Biochemist: The target is an RNase A-like domain-containing protein from Pandoraea pulmonicola. Its site mixes strands and loops, with greasy side chains among hydroxyls and charges. How does a nanobody cover the nonpolar parts without stranding polar groups away from water?

The target sequence is MSEEDLANRLATSNVSSASTFADRATAETAVSAAVNSNKPAIQSYLSGKSSGYLAIEYTSPTPVGTSLNRGATSATSVNNVRVVITKDPTMSTSYRIVTGYPYQ

The starting nanobody is QVQLVESGGGLVQAGGSLRLSCAASGSTSSIDPMGWYRQAPGKERELVAAIISDGGNTYYADSVKGRFTISRDNAKNTVYLQMNSLKPEDTAVYYCAALDRRTRTSYWGQGTQVTVSS

Folding the sequences together gives this model.
């Protein structure tokens, strides 16, 4: 996804930033690392009474993608990953990944 | 602070259609994803559909794929759930749900009842 695509998302929305992973392999690695780094938080969420989303975060030692902030002239490389999950009792893990994205 | 206001629920015969709306207001610049959960009597609340800000990434529960479509009007901060080919099994209270990416706070609407009669 190009920097122009990121700018278009900002132009058509109210969000403060738009971001994309470098490629699918990078996204899969980053999402997996986020899950592995947050197992206690995920377990607490699964055993609790929350019925909504859980957001978990991971900071990669290497860039995972780019982010364009509203008002900025160019996108920047970013290392942070956020993954959003929901409870799903049909999964062997009891949760399902809803989305993941890099952020600044 | 974010407020979510739902509309569009009601009673419909099986095979019919409904369109749910969820308008977000307040400090919405970091809200993502937005979507719909539903809860039928005696069942746990389940995620039905979600959309993220790029408009190209969506999630659907297997039970609604091909029948429900989620969409977003970014200018109005409004998410729609078009529900076609409704079945009695779709009967539930539908809740709009949104995540604030900065604070990781979840916001919920009041819920809107969808009843599908056979």

Structural biologist: Every structure and outcome here is computed, not measured. Numbering runs sequentially along each chain, with no antibody scheme. All edits are in the binder, and each variant is compared with the incumbent, the best design so far.

Biochemist: Take R104K. Arg104, in CDR3, lies against target Ala55 and forms a salt bridge with target Glu57. Is the prediction a gain, a loss or a wash?

Structural biologist: A wash, so the starting design stays. Lysine keeps the charge but loses the bridge and only grazes Ala55, which suggests that this ion pair contributes little.

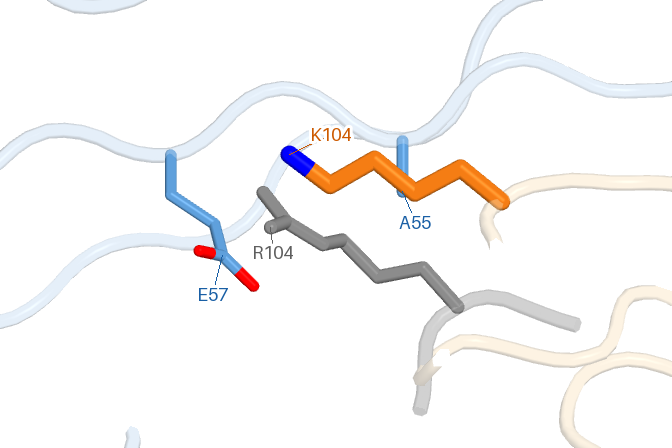
R104K near target Ala55 and Glu57, with the old side chain gray, the new one orange and target residues blue. Here and below, any dashes link polar atoms that lie close in one sampled model; only those that persist from model to model count as bonds in the text.

Biochemist: Ala98, in CDR3, just brushes target Tyr53. Does A98P compromise predicted binding?

Structural biologist: Yes, severely, and no reliable pose emerges. Proline removes a backbone NH and restricts the chain, which may distort the base of CDR3.

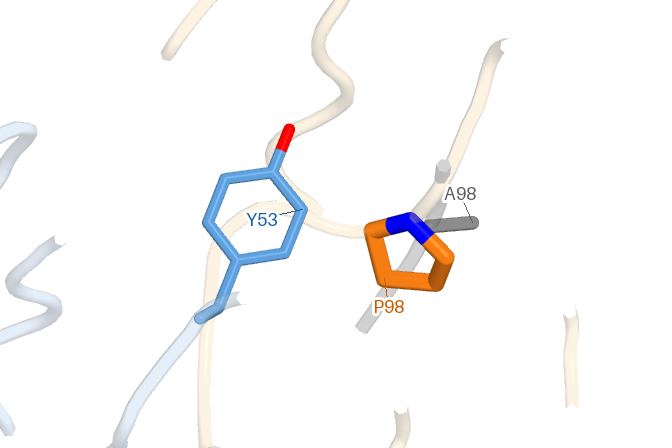
A98P laid onto the earlier pose, beside target Tyr53.

Biochemist: Ser29, in CDR1, makes a backbone-to-backbone hydrogen bond with target Ser16. Does S29T tighten or loosen the modelled complex?

Structural biologist: Neither, and it is not kept. Threonine holds no lasting contact, and binder Arg104 slips off target Ala55. Apparently the design can spare both contacts.

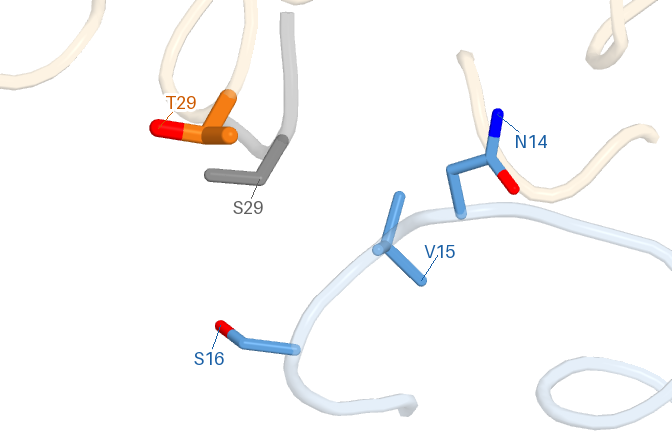
S29T beside target Asn14, Val15 and Ser16.

Biochemist: Pro33, in CDR1, rests on target Tyr53 and Val84. Does predicted binding rise with P33W?

Structural biologist: No, it falls steeply, leaving no dependable pose. An indole is probably too large for the space that proline's compact ring occupies.

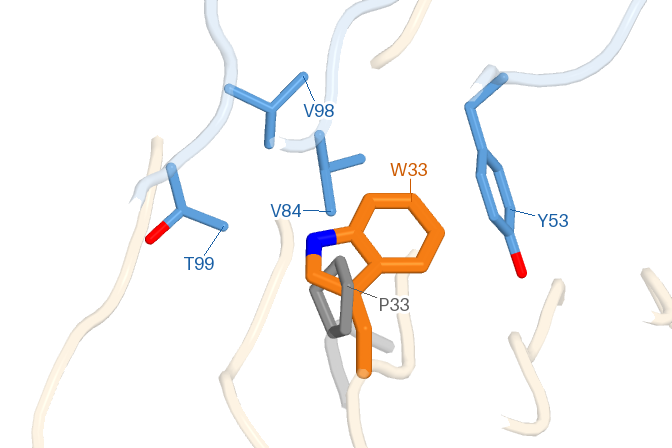
P33W among target Tyr53, Val84, Val98 and Thr99.

Biochemist: Ser106, in CDR3, makes glancing contact with target Tyr53. Is S106N likely to hurt the interaction?

Structural biologist: No, it should help, and this variant becomes the incumbent. Asparagine settles against target Gly52 and Tyr53 and hydrogen bonds to the Tyr53 backbone. Its longer reach seems to bring a polar group to main chain that serine leaves unengaged.

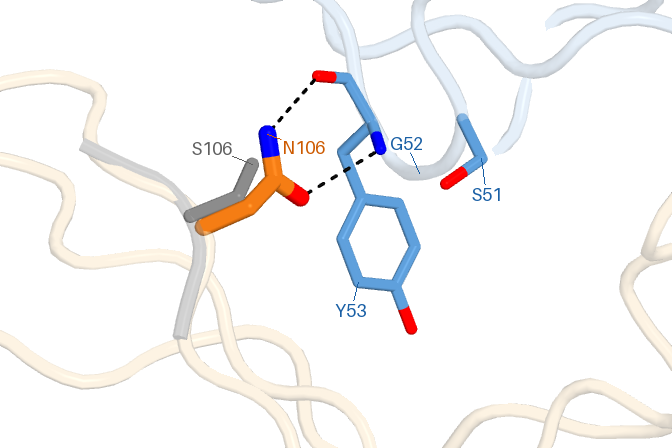
S106N beside target Ser51, Gly52 and Tyr53.

Biochemist: In CDR1, Thr28 skims target Asn14 and Ser29 bonds to target Ser16, while Leu99 in CDR3 covers target Tyr53 and Val84. True or false: T28I+S29R+L99E is predicted to bind more weakly.

Structural biologist: True. Ile28 leans on Asn14, and Arg29 keeps the backbone bond but approaches target Arg70, a like charge. Glu99 gives up Val84, and binder Tyr37 loses a hydrogen bond to target Gly52. Repulsion or a carboxylate on a greasy patch could be responsible, but the edits are not separated.

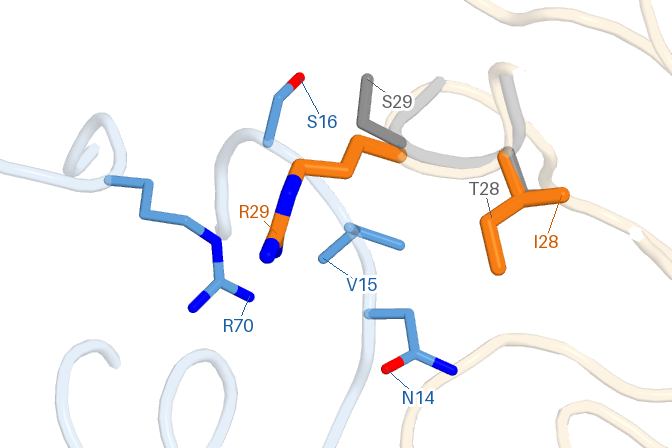
S29R and T28I near target Asn14, Val15, Ser16 and Arg70.

Biochemist: Back at Ser29 and its backbone bond to target Ser16, is S29N a predicted gain, loss or wash?

Structural biologist: A wash, and the incumbent stands. Asparagine keeps that bond and adds another to Ser16, while binder Asp54 nestles against target Arg9. Together with threonine, this suggests tolerance for small polar residues here.

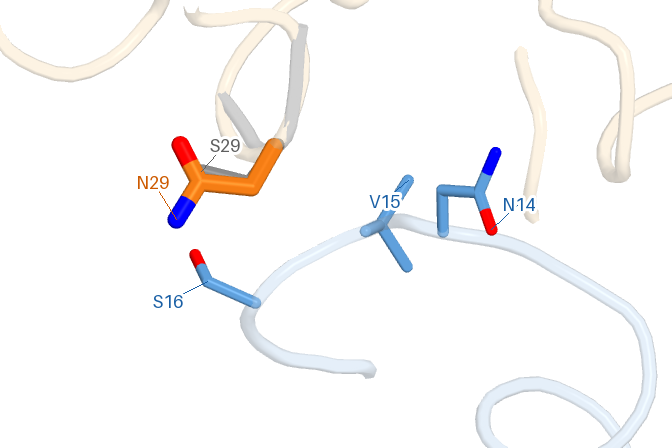
S29N beside target Asn14, Val15 and Ser16.

Biochemist: Ser53, in CDR2, lightly touches target Arg9, Ser13 and Val15. Does S53L compromise predicted binding?

Structural biologist: No, it improves it and is carried forward. Leucine still only brushes Ser13 and Val15, so the contacts do not explain the gain.

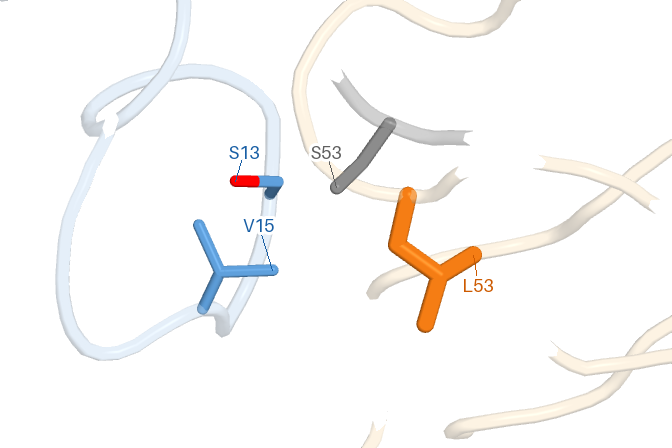
S53L near target Ser13 and Val15.

Biochemist: In CDR3, Ala97 grazes target Tyr53, while Asn106 lies against target Gly52 and Tyr53 and bonds to the latter's backbone. Does A97V+N106I tighten or loosen the modelled complex?

Structural biologist: It loosens it greatly. Both new side chains press on Tyr53, and binder Arg45 gains a hydrogen bond to target Ser51, but position 106 loses its backbone bond and Gly52 contact. That fits the earlier benefit of asparagine, though crowding by valine could also contribute.

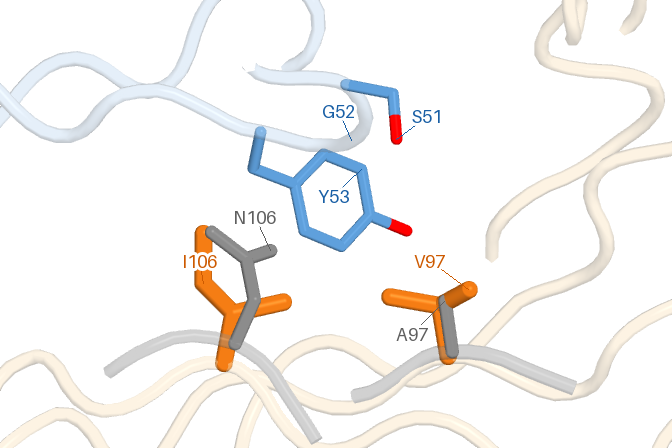
N106I and A97V beside target Ser51, Gly52 and Tyr53.

Biochemist: Gly35, in CDR1, is only just in contact with target Tyr53. Does predicted binding rise with G35V?

Structural biologist: No, it drops sharply, and the binder finds no convincing pose. The absence of a side chain probably leaves room for the tyrosine.

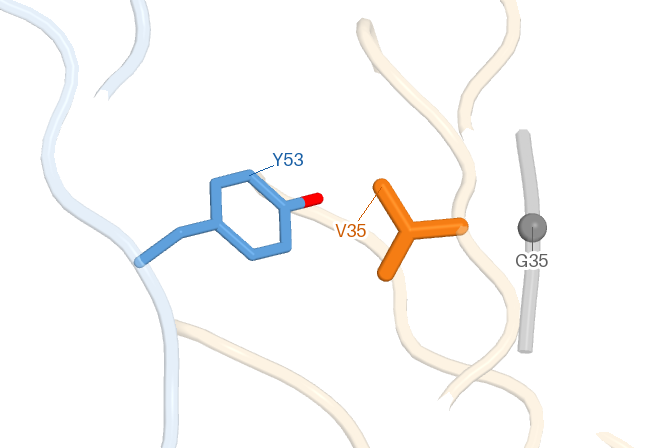
G35V beside target Tyr53.

Biochemist: In this incumbent, Pro33 rests on target Tyr53. Is P33M likely to hurt?

Structural biologist: Yes, it likely does. Methionine reaches target Tyr53, Val84 and Val98, and binder Asp32 gains a hydrogen bond to target Tyr101. Added contact evidently is not enough, perhaps because proline also holds CDR1 in shape.

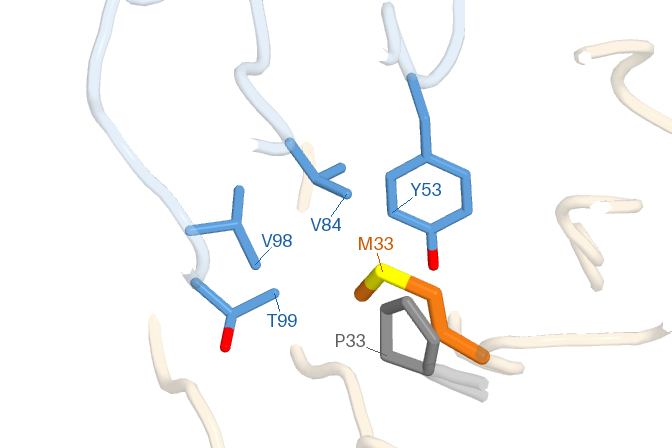
P33M among target Tyr53, Val84, Val98 and Thr99.

Biochemist: Ala50, in CDR2, skims target Tyr53 and Val98. True or false: A50Y weakens predicted binding.

Structural biologist: True. The ring lies against target Arg96 and Val98, and binder Ser30, Pro33 and Ile52 gain contacts, but framework Leu47 comes off target Tyr53 and Thr86. The bulk appears to displace more useful packing than it adds.

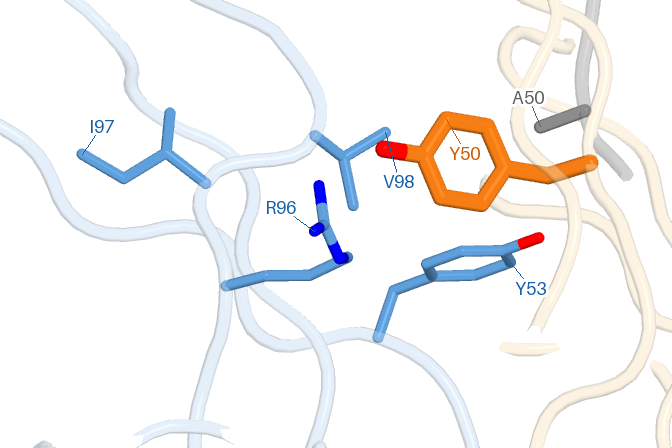
A50Y among target Tyr53, Arg96, Ile97 and Val98.

Biochemist: Gly55, in CDR2, brushes target Arg9, and Thr103, in CDR3, has no persistent contact. Is G55T+T103S a predicted gain, loss or wash?

Structural biologist: A gain, giving a new incumbent. Thr55 meets target Tyr101, Ser103 still has no stable partner, and binder Glu44 picks up target Pro89. Covering the aromatic ring may help, but neither edit is tested alone.

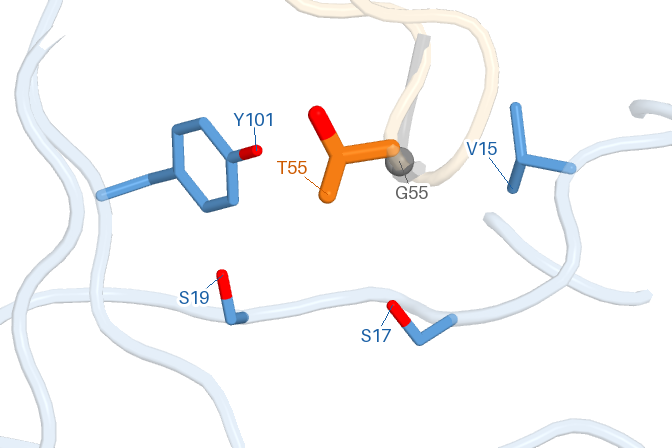
G55T near target Val15, Ser17, Ser19 and Tyr101, with the old binder laid onto the new pose.

Biochemist: Pro33 now sits against target Tyr53 and Val84. Does P33I compromise predicted binding?

Structural biologist: Yes. Isoleucine keeps only Tyr53. Binder Asp32 and Tyr37 gain hydrogen bonds, but binder Asp54 loses its backbone bond to target Ser16, and binder Glu44 leaves target Pro89. Hydrophobicity alone seems a poor substitute for proline's shape.

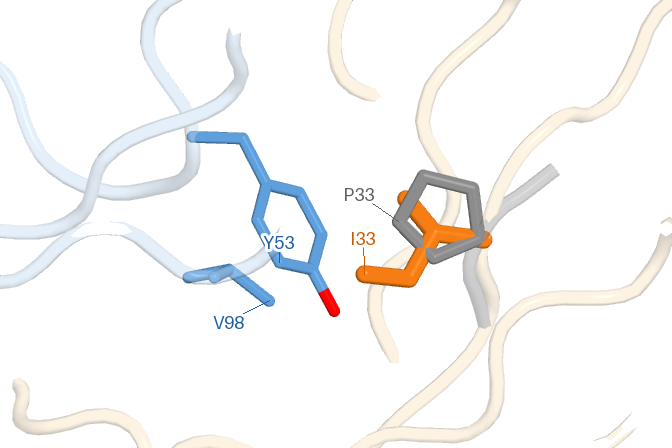
P33I near target Tyr53 and Val98, with the old binder laid onto the new pose.

Biochemist: Met34 in CDR1 grazes target Tyr53, Ile52 in CDR2 lies against target Thr99 and Tyr101, and Asp100 in CDR3 has no regular partner. Does M34L+I52D+D100L tighten or loosen the modelled complex?

Structural biologist: It tightens it, and all three edits are kept. Leu34 still grazes Tyr53, Asp52 hydrogen bonds to Thr99, and the Leu100 backbone bonds to target Arg82. The pose shifts, so binder Thr28 and Ser29 bond to target Asn14 and Ser16, and binder Pro33 reaches Thr99, while binder Glu44, Ala50 and Asp54 each lose a contact. A carboxylate suits threonine's hydroxyl, but the gain may come from the whole rearrangement.

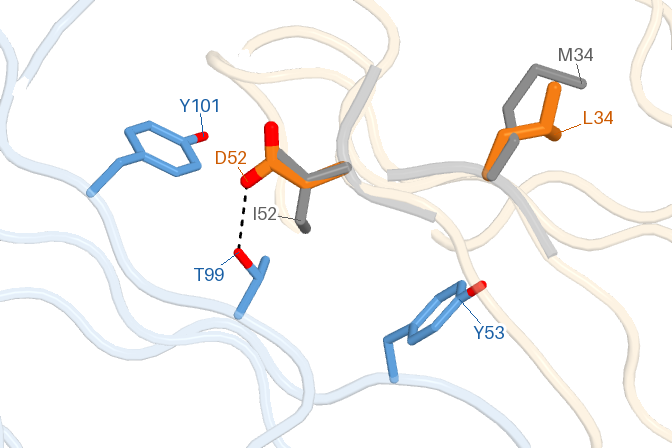
I52D and M34L near target Tyr53, Thr99 and Tyr101, with the old binder laid onto the new pose.

Biochemist: Pro33 now contacts target Tyr53, Val84 and Thr99. Asp54, in CDR2, forms a salt bridge with target Arg9, touches target Ala18 and bonds to the backbone of target Ser19. Does predicted binding rise with P33G+D54E?

Structural biologist: No, it falls a long way. Glycine retains only a trace of contact with Tyr53, and glutamate keeps only the salt bridge. Binder Asp32 and Tyr59 gain contacts, but binder Thr28, Ser29 and Tyr37 lose hydrogen bonds. A floppier CDR1 would fit the other Pro33 variants, though the longer acid may share the blame.

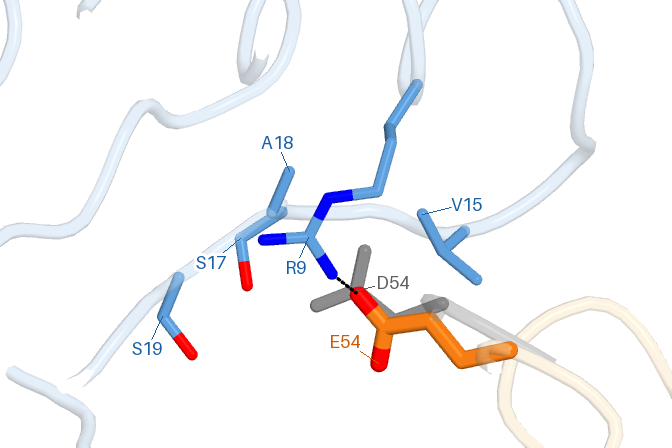
D54E near target Arg9, Val15, Ser17, Ala18 and Ser19.

Biochemist: Leu34 brushes target Tyr53, and Asp52 bonds to target Thr99. Is reverting them with L34M+D52I likely to hurt?

Structural biologist: Yes, it likely is. Met34 touches Tyr53 just as lightly, and Ile52 trades the hydrogen bond for packing. Binder Asn74 gains a bond to target Asn14, but binder Thr28 loses its own, binder Pro33 leaves Thr99, and binder Ala97 loses its bond to Tyr53. Since Leu100 stays, at least one of Leu34 and Asp52 appears to matter, and the contacts point more toward aspartate.

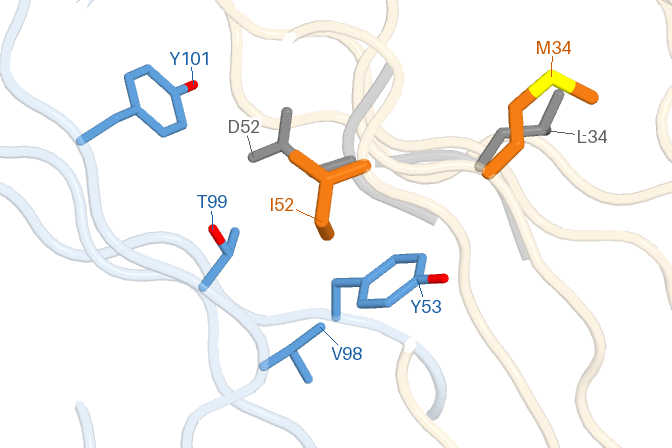
D52I and L34M near target Tyr53, Val98, Thr99 and Tyr101.

Biochemist: Which design is best overall?

Structural biologist: The one carrying M34L+I52D+S53L+G55T+D100L+T103S+S106N. It is predicted to bind far better than the start, with a confidently modelled interface.

Its sequence is QVQLVESGGGLVQAGGSLRLSCAASGSTSSIDPLGWYRQAPGKERELVAAIDLDTGNTYYADSVKGRFTISRDNAKNTVYLQMNSLKPEDTAVYYCAALLRRSRTNYWGQGTQVTVSS

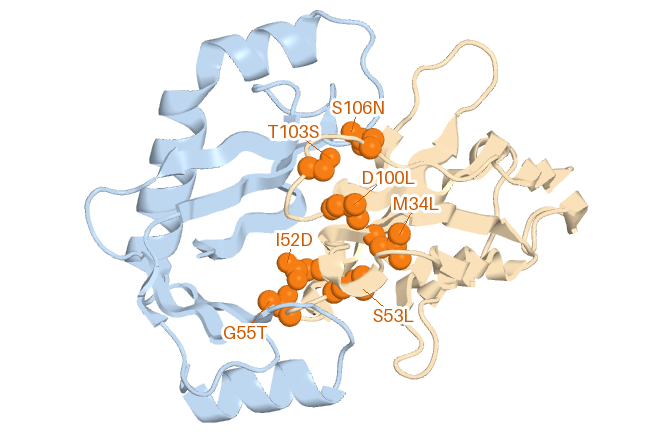
The whole final complex, with the target pale blue, the binder pale orange and side chains that differ from the start as orange spheres.

Biochemist: What does this target want from a binder?

Structural biologist: The predictions favor a close fit around target Tyr53 and the neighboring Val84 and Val98. On the binder, that means compact Pro33, nonpolar Leu47 and Leu99, and little or no side chain at Gly35 and Ala50. Framework Tyr37 and Trp108 help cover the target loop around Gly52, though neither is varied.

Around that core, they favor short polar groups on the binder: Asn106 for the target's Tyr53 backbone and, less certainly, Asp52 for target Thr99 and Asp54 for target Arg9 and Ser19. Binder Leu53 helps for unclear reasons, while position 29 tolerates small polar residues and position 104 takes either arginine or lysine.

They disfavor replacing binder Pro33, adding bulk at 35 or 50 and putting proline at 98. Combined edits also caution against a branched hydrophobe at 106, an acid at 99 and a positive charge near target Arg70. Extra contacts are no guarantee of better predicted binding when they disturb the existing fit.